# Minibinder design against a Marinobacterium Cupin 2 domain-containing protein

The starting design was a 69-residue minibinder that sat with its first strand and first helix against a loop-rich surface of the target, a Cupin 2 domain-containing protein from Marinobacterium. All structures and binding effects described here were computed and would need confirming by experiment.

Target sequence: MTQVNNLLTNLPDASTAEVFEALAGAKGVEIERIVSHGQSSPEIGWCEQDRNEWVMVLRGAARIDFDATEDAGLGKSAELREGDSLNIPAGCRHRVGWTTPDFPTVWLAVHYPADQDPFGEAS

Starting binder sequence: RYRIYVFTKKEMKEFLKKYEDVFIESGLKELYEKMKEEVKKYPGLFQLSFKPNENSKKIDIKEFTLRPR

Folding the sequences together gives this model.
């Protein structure tokens, strides 16, 4: 059953925690909407996952930080505004450094399989 | 869902020191003590799954796992 969905209307309340909603997927692929409202990762520790993550900010503002000790060519951080997108390779150590507290940030994220890159171990 | 964080031994020691009060306030003192003991003796990496973007006052942990380098 196919229906039109608007990812920017009737947003869930993310004031106390981010809200994740699965939108679509296939084997190894997950497409989700994330709604943030001022949340950020802890100052110590990094997200690391075995799939690539392509992410786009549909509304709001955020900063993604990268582990500066990695030789990945991604720089130290990326500031994202509406329309900005970024591909985070599998195994890349990253975290949400900031999301604006002023209004919701809406992310579209696509997780997809690592190619032939031997990053990290299987989970 | 829960975000997955991966820590080196040094990072996990720093994390446990900085966020001790958060673990206690979250009712996770037993887990906290277990993690401290594992960090002392395990040479690999430490994986922690917790509820996305919990503020610094509380943490909701799903899983703590020892992981090879």
């Amino acid at each position: 059953m196919t229906q039109v969905n608007n990812l920017l209307t009737n947003l869930p309340d993310a004031s106390t925690a981010e809200v994740f909603e699965a939108l679509a997927g296939a084997k190894g692929v997950e497409i989700e909407r994330i709604v943030s409202h001022g949340q950020s990762s802890p100052e110590i520790g990094w997200c690391e996952q075995d799939r690539n993550e392509w992410v786009m900010v549909l509304r709001g503002a955020a900063r993604i930080d990268f582990d500066a000790t990695e030789d990945a060519g991604l720089g130290k951080s990326a500031e994202l505004r509406e329309g900005d997108s970024l591909n985070i390779p599998a195994g890349c150590r990253h975290r949400v450094g900031w999301t604006t507290p002023d209004f919701p940030t809406v992310w579209l994220a696509v997780h997809y399989p690592a190619d032939q890159d031997p990053f990290g171990e299987a989970s | 869902r829960y975000r997955i964080y991966v820590f080196t031994k040094k990072e996990m020691k720093e994390f446990l020191k900085k966020y001790e009060d958060v673990f206690i306030e979250s009712g996770l003192k037993e887990l906290y003590e277990k993690m401290k003991e594992e960090v002392k003796k395990y040479p690999g990496l430490f994986q922690l799954s917790f509820k996305p973007n919990e503020n610094s006052k509380k943490i909701d942990i799903k899983e703590f796992t020892l992981r090879p380098r």

In the binder's first strand, I4 and V6 made backbone hydrogen bonds with target E48 and W46, while Y5 and F7 lay against the same target loop. From the helix, binder E14, F15, K18 and Y19 covered target P42 to I44, and binder E11 paired with target R93. Binder R1 and R3 both rested on target F20 and formed salt bridges with target E32 and E18, respectively.

Each mutant was made from the best design so far, called the reference, and compared with it. All changes were in the binder.

1. Incorporating E11Q was predicted to reduce affinity sharply. In the starting design, this helix glutamate formed a salt bridge with target R93, although it also lay near the like charge of target D67. Glutamine kept the size and removed the charge, and the mutant could not be placed on the target with confidence. This suggested that the attraction to R93 outweighed any repulsion from D67.

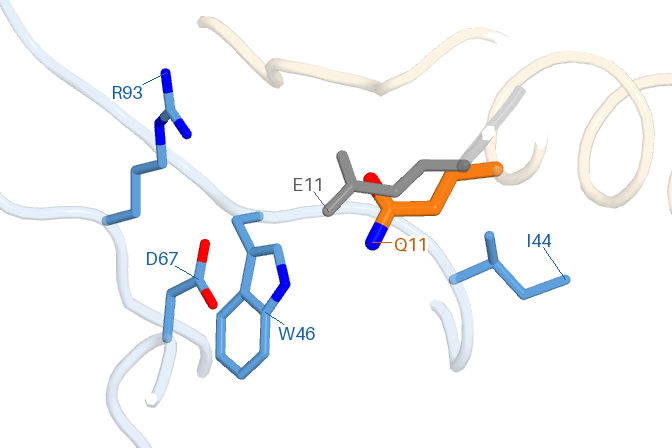
E11Q beside target I44, W46, D67 and R93, with the old side chain in gray, the new one in orange and target residues in blue. Dashes in these pictures mark polar contacts in a single prediction; the text counts only contacts that most of the models share.

2. With K51N in place, the binder plausibly bound the target better, according to the prediction. The loop lysine had made no steady contact with the target, whereas the shorter asparagine settled against target F20. The added packing on this aromatic ring may have accounted for the gain. The mutant became the reference.

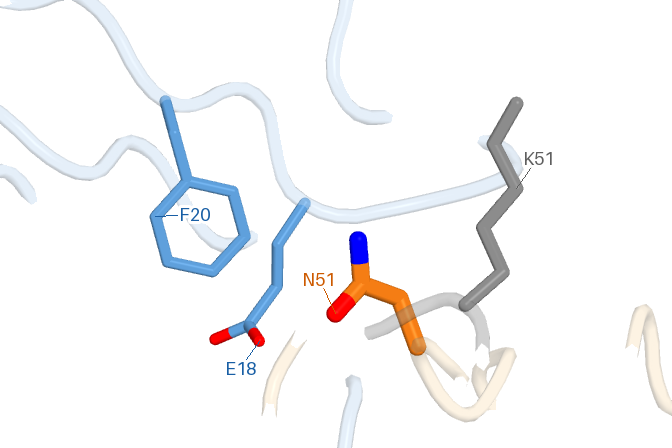
K51N shown with target E18 and F20.

3. Relative to the new reference, E11Q, now made alongside K51N, was predicted to bind worse. Q11 only grazed target I44 and W46, and the salt bridge to target R93 was gone. Binder F7 picked up a contact with target I44, but neither that nor the removal of a like charge near target D67 appeared to compensate. The change was not kept.

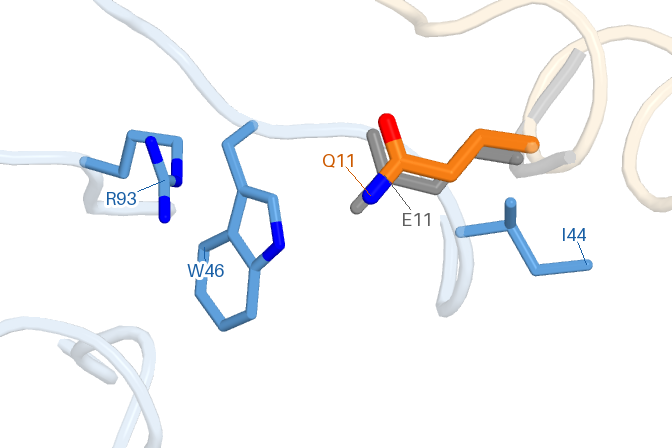
E11Q shown with target I44, W46 and R93.

4. For this binder, F15L was computed to hinder binding severely. The helix phenylalanine had spanned target P42 and I44, but leucine reached only I44. Binder Y19 also lost its packing on target P42, and binder K18 its packing on target E43, although binder R67 gained a salt bridge with target D50. The larger ring probably helped seat the whole helix against the loop, and F15 was retained.

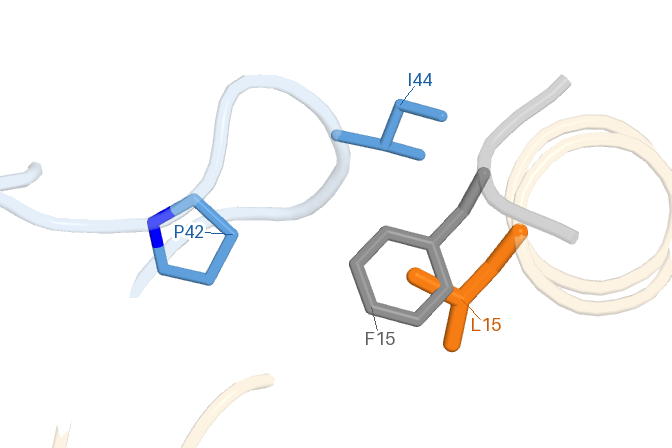
F15L next to target P42 and I44.

5. Following N53Q, the target was expected to be bound about as well as by the reference. The loop asparagine had only brushed target T16, Q39 and S40, and glutamine made similarly faint contact with T16, A17 and Q39. Lengthening the amide side chain by one carbon added no firm interaction, and the reference stood.

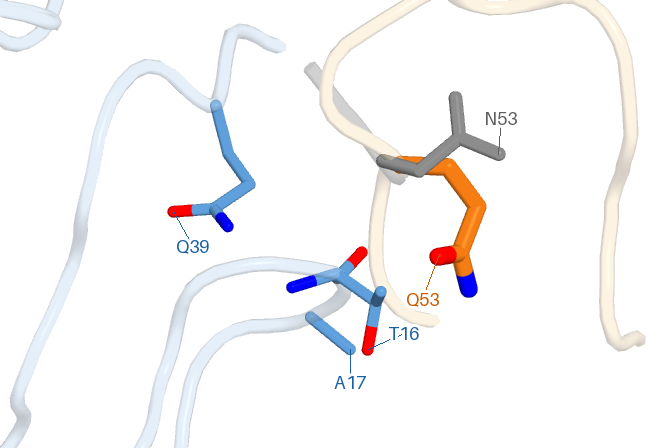
N53Q near target T16, A17 and Q39.

6. The R1W mutant's affinity was estimated to be lower than that of the reference. At the binder's N terminus, tryptophan still lay against target F20 but could not reproduce arginine's salt bridge with target E32. Either the lost charge or the bulky ring could have been responsible, and this mutant alone did not separate the two. R1 stayed.

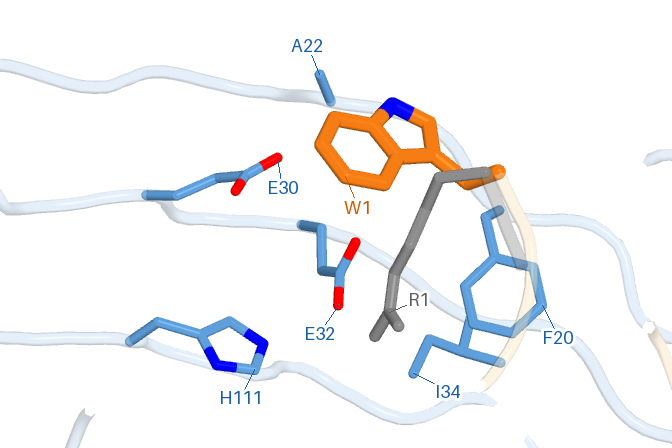
R1W among target F20, A22, E30, E32, I34 and H111.

7. Incorporating E11H was predicted to cause a large drop in affinity. No reliable bound arrangement emerged, so the histidine's contacts could not be read. Histidine offered no negative charge to pair with target R93, and the result agreed with both E11Q mutants in pointing to a need for that salt bridge. E11 was retained.

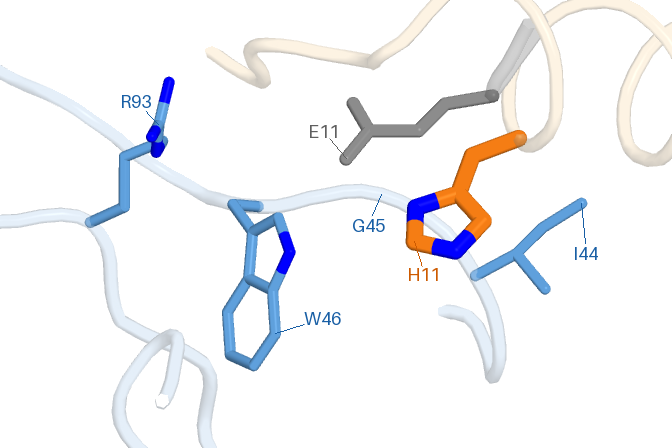
E11H shown with target I44, G45, W46 and R93.

8. With R3E in place, the modelled binder plausibly held the target less well. The strand arginine had paired with target E18 and lain across target F20 and C47. Glutamate gave up those contacts and put a negative charge near E18, which was likely repulsive. Binder Y5 also traded packing on target S41 for G45, and binder P52 lost its packing on target S40. The change was dropped.

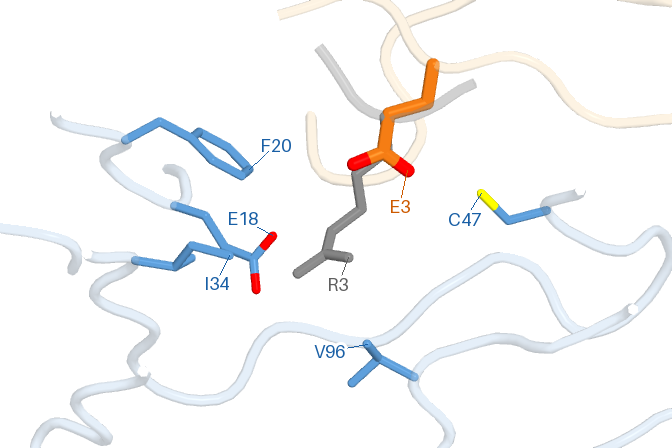
R3E among target E18, F20, I34, C47 and V96.

9. Relative to the reference, R3N was computed as likely to bind worse. The short, neutral asparagine made only slight contact with target C47, with no salt bridge to target E18 or packing on target F20. Avoiding repulsion was therefore apparently not enough at this position. Arginine's positive charge, its reach or both seemed to contribute, and it was kept.

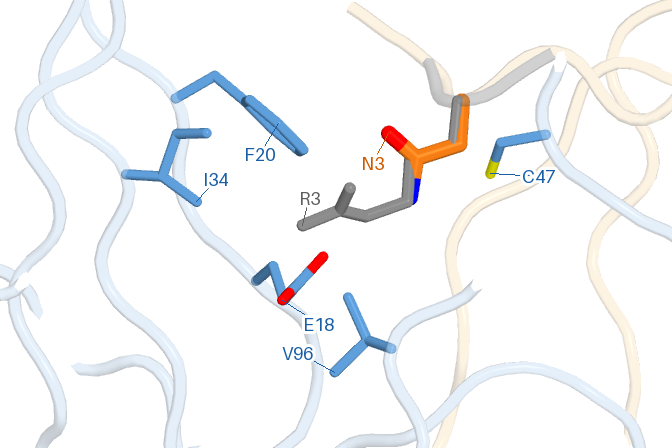
R3N among target E18, F20, I34, C47 and V96.

10. For this binder, R1F was predicted to hinder binding. Phenylalanine kept the contact with target F20 and added one with target A22, but the salt bridge to target E32 was lost. As with tryptophan, placing an aromatic ring beside F20 did not make up for the arginine, and the reference was unchanged.

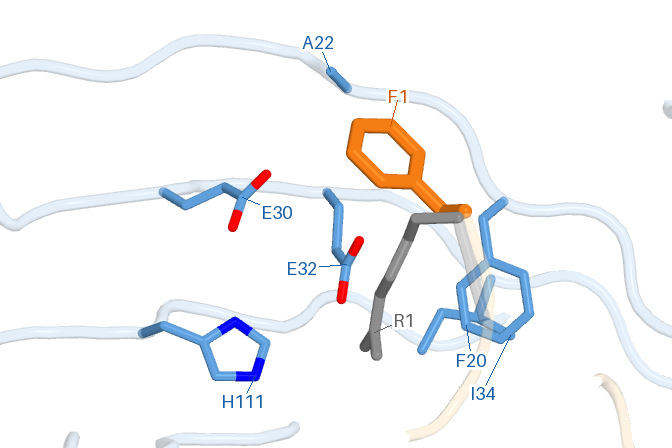
R1F among target F20, A22, E30, E32, I34 and H111.

11. Following R1S, predicted binding was about the same as for the reference. Serine scarcely reached target F20 and E32, while elsewhere binder R67 gained a salt bridge with target D50. The E32 bridge thus appeared dispensable, although the new pairing may have offset its loss. This made bulk or shape a likelier reason for the two aromatic results than lost charge alone. R1S was not carried forward.

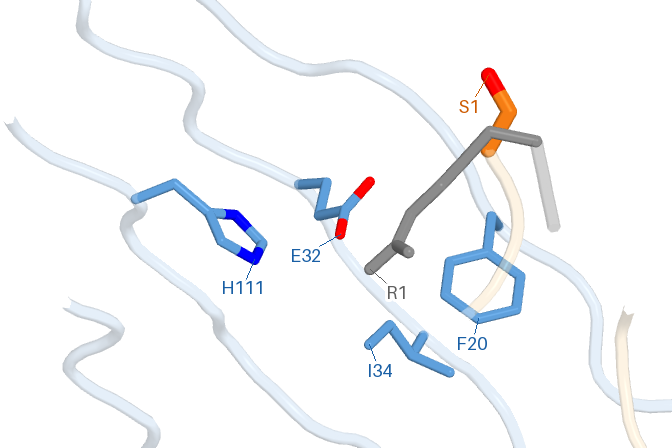
R1S shown with target F20, E32, I34 and H111.

12. The Y5F mutant's affinity was estimated to be close to that of the reference. Removing the hydroxyl from this strand residue cost the hydrogen bond to target S41, but the ring still lay against target S41, P42, W46 and C47. The ring's packing therefore seemed to matter more than the hydrogen bond. The reference kept Y5.

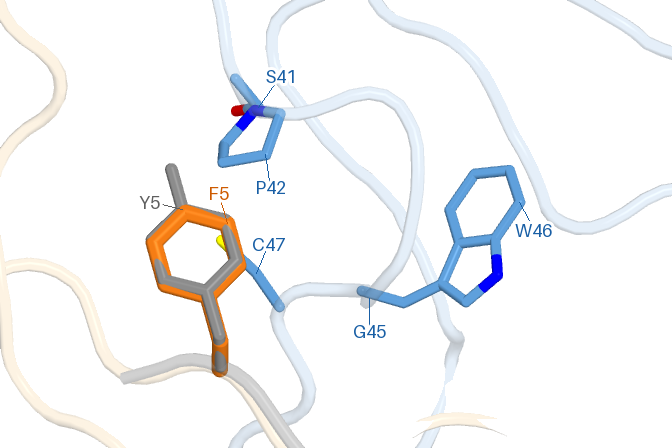
Y5F against target S41, P42, G45, W46 and C47.

13. Incorporating E54K was predicted to boost affinity. The loop glutamate had rested on target G38. Lysine instead lay against target S15, T16 and H37, and its backbone formed a hydrogen bond with that of T16. No salt bridge appeared, so the benefit may have come from a closer fit of the loop more than from any specific charge pairing. The reference now carried K51N+E54K.

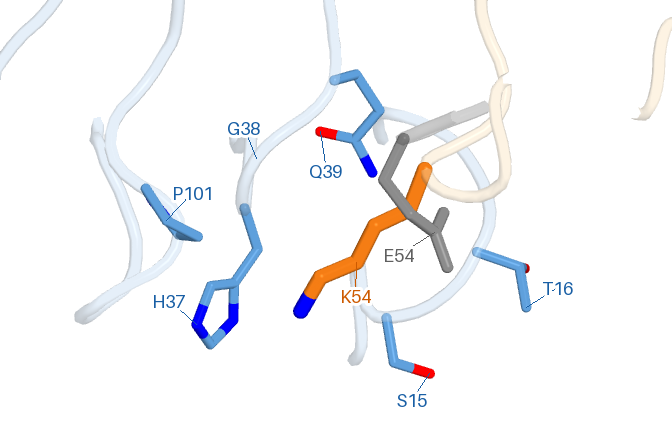
E54K shown with target S15, T16, H37, G38, Q39 and P101.

14. With R1K in place, the binder was expected to bind much as the reference did. Lysine preserved the contact with target F20 and the salt bridge with target E32, packed against E32 as well, and added a bridge to target E30. The extra pairing brought no evident gain, consistent with charge pairs at this terminus contributing little. The change was not adopted.

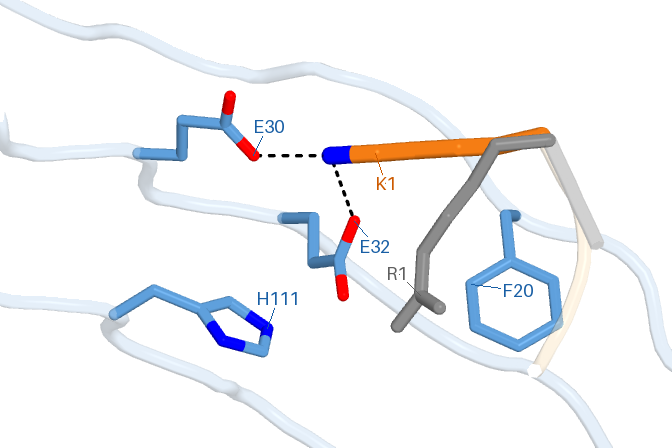
R1K near target F20, E30, E32 and H111.

15. Relative to the reference, Y5V was predicted to bind far worse. Valine contacted target G45 and W46 but no longer reached S41, P42 or C47. Binder I4 lost its backbone hydrogen bond with target E48, and binder R3 and K18 lost packing on target C47 and E43. New contacts from binder F7 to target I44 and from binder N51 to the backbone of target E18 did not compensate. Taken with Y5F, this suggested that the ring helped hold the strand in place, and Y5 stayed.

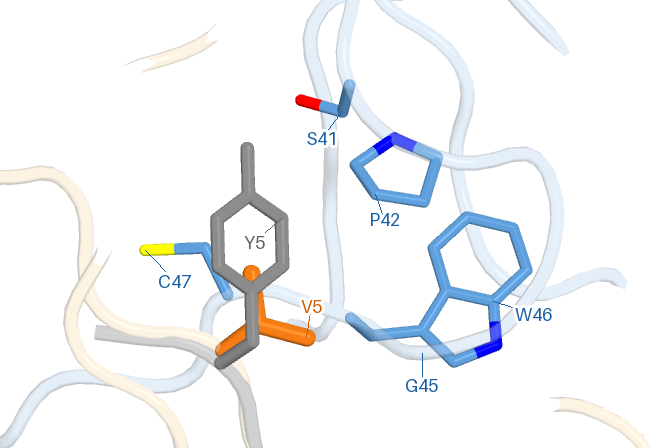
Y5V against target S41, P42, G45, W46 and C47.

16. For this binder, S56Y was computed to help binding. The loop serine had no lasting target contact, whereas tyrosine lay on target S41 and P42 and hydrogen-bonded to the backbone of target S40. Nearby, binder N53 gained a backbone hydrogen bond with S40, binder P52 exchanged target S41 for E18 and Q39, and binder K54 let go of target T16. The gain probably reflected both the new ring and the resettled loop. S56Y joined the reference.

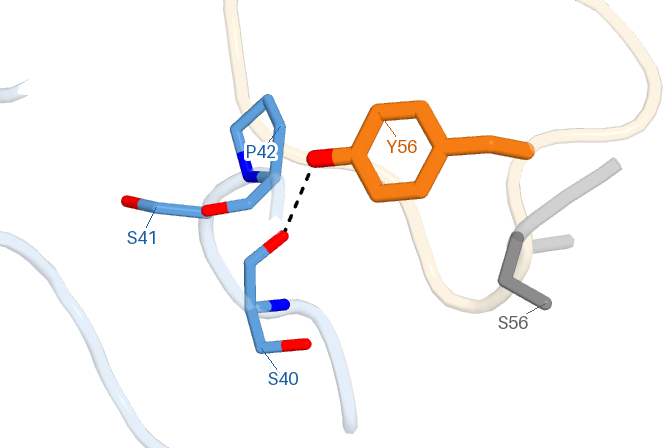
S56Y next to target S40, S41 and P42.

17. Following F7S, the target was expected to be bound far more weakly than by the reference. The strand phenylalanine had covered target G45, where the lack of a side chain lets a flat ring approach the backbone. The serine mutant gave no dependable placement on the target. A small polar group presumably could not fill that space, though an effect on the binder's own fold was also possible. F7 was kept.

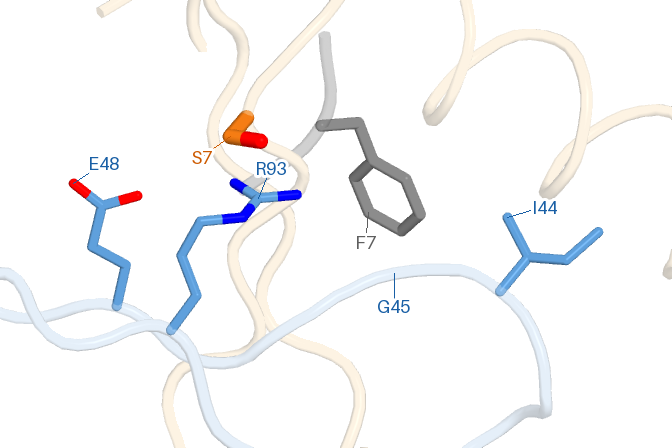
F7S laid onto the earlier design's pose, with target I44, G45, E48 and R93.

18. The affinity of R1K, this time made on K51N+E54K+S56Y, was estimated to be close to that of the reference. Lysine again rested on target F20 and paired with target E30 as well as E32. Binder Y56 gained packing on target S40, while binder N51 lost its contact with F20. These shifts seemed to have little net effect, and R1 remained.

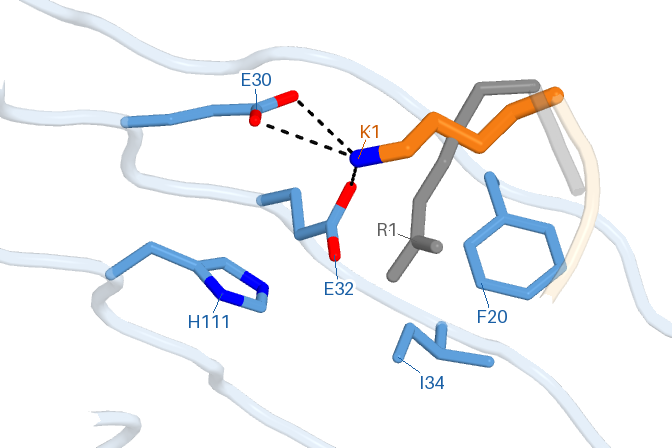
R1K near target F20, E30, E32, I34 and H111.

19. Incorporating Y5R was predicted to reduce affinity greatly. Tyrosine had fitted against target S41, P42, W46 and C47, and with arginine the binder's position became too uncertain to assign contacts. A flexible, charged side chain was probably a poor substitute for a ring on this uncharged patch. The change was discarded.

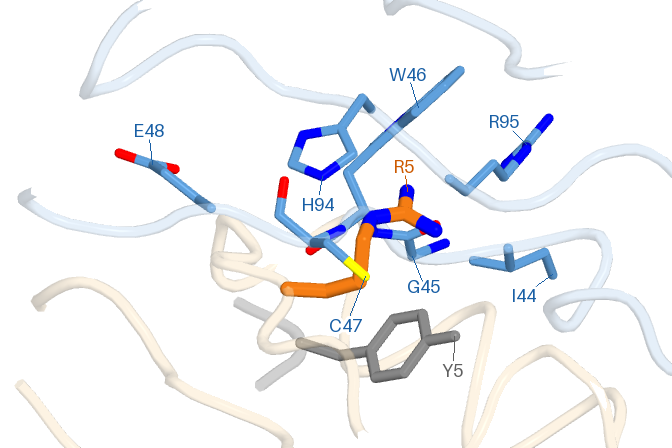
Y5R laid onto the earlier design's pose, with target I44, G45, W46, C47, E48, H94 and R95.

The best design overall was K51N+E54K+S56Y, which had a confidently modelled interface and was predicted to bind far better than the starting design.

Final binder sequence: RYRIYVFTKKEMKEFLKKYEDVFIESGLKELYEKMKEEVKKYPGLFQLSFNPNKNYKKIDIKEFTLRPR

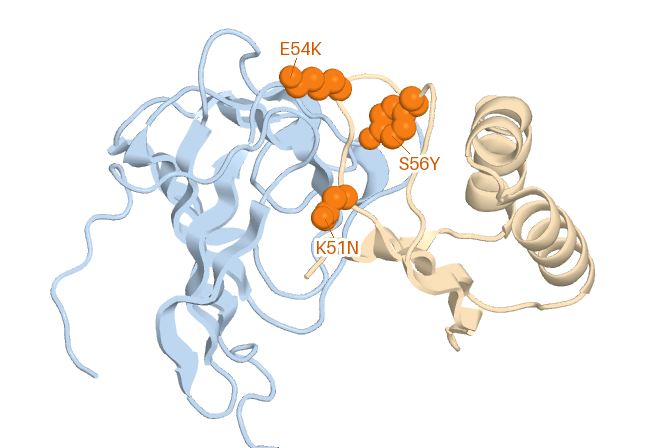
The whole final complex, with the target in pale blue, the binder in pale orange and the side chains that differ from the start as orange spheres.

The predictions favored a binder that paired its first strand with the backbone of target W46 and E48 and covered the target's S41 to C47 stretch with aromatic rings. That meant tyrosine or phenylalanine at binder position 5 and phenylalanine at 7 and 15. They also favored two charged anchors, binder R3 against target E18 and binder E11 against target R93.

The predicted gains all came from one binder loop, with asparagine at 51 against target F20, lysine at 54 near target S15 and H37 to Q39, and tyrosine at 56 on target S40 to P42. Binder position 53 accepted either amide side chain when tested, and position 1 accepted arginine, lysine or serine. The predictions argued against aromatic bulk at position 1, neutralizing or reversing the charge at 3, removing the negative charge at 11, and replacing the rings at 5, 7 or 15 with non-aromatic side chains.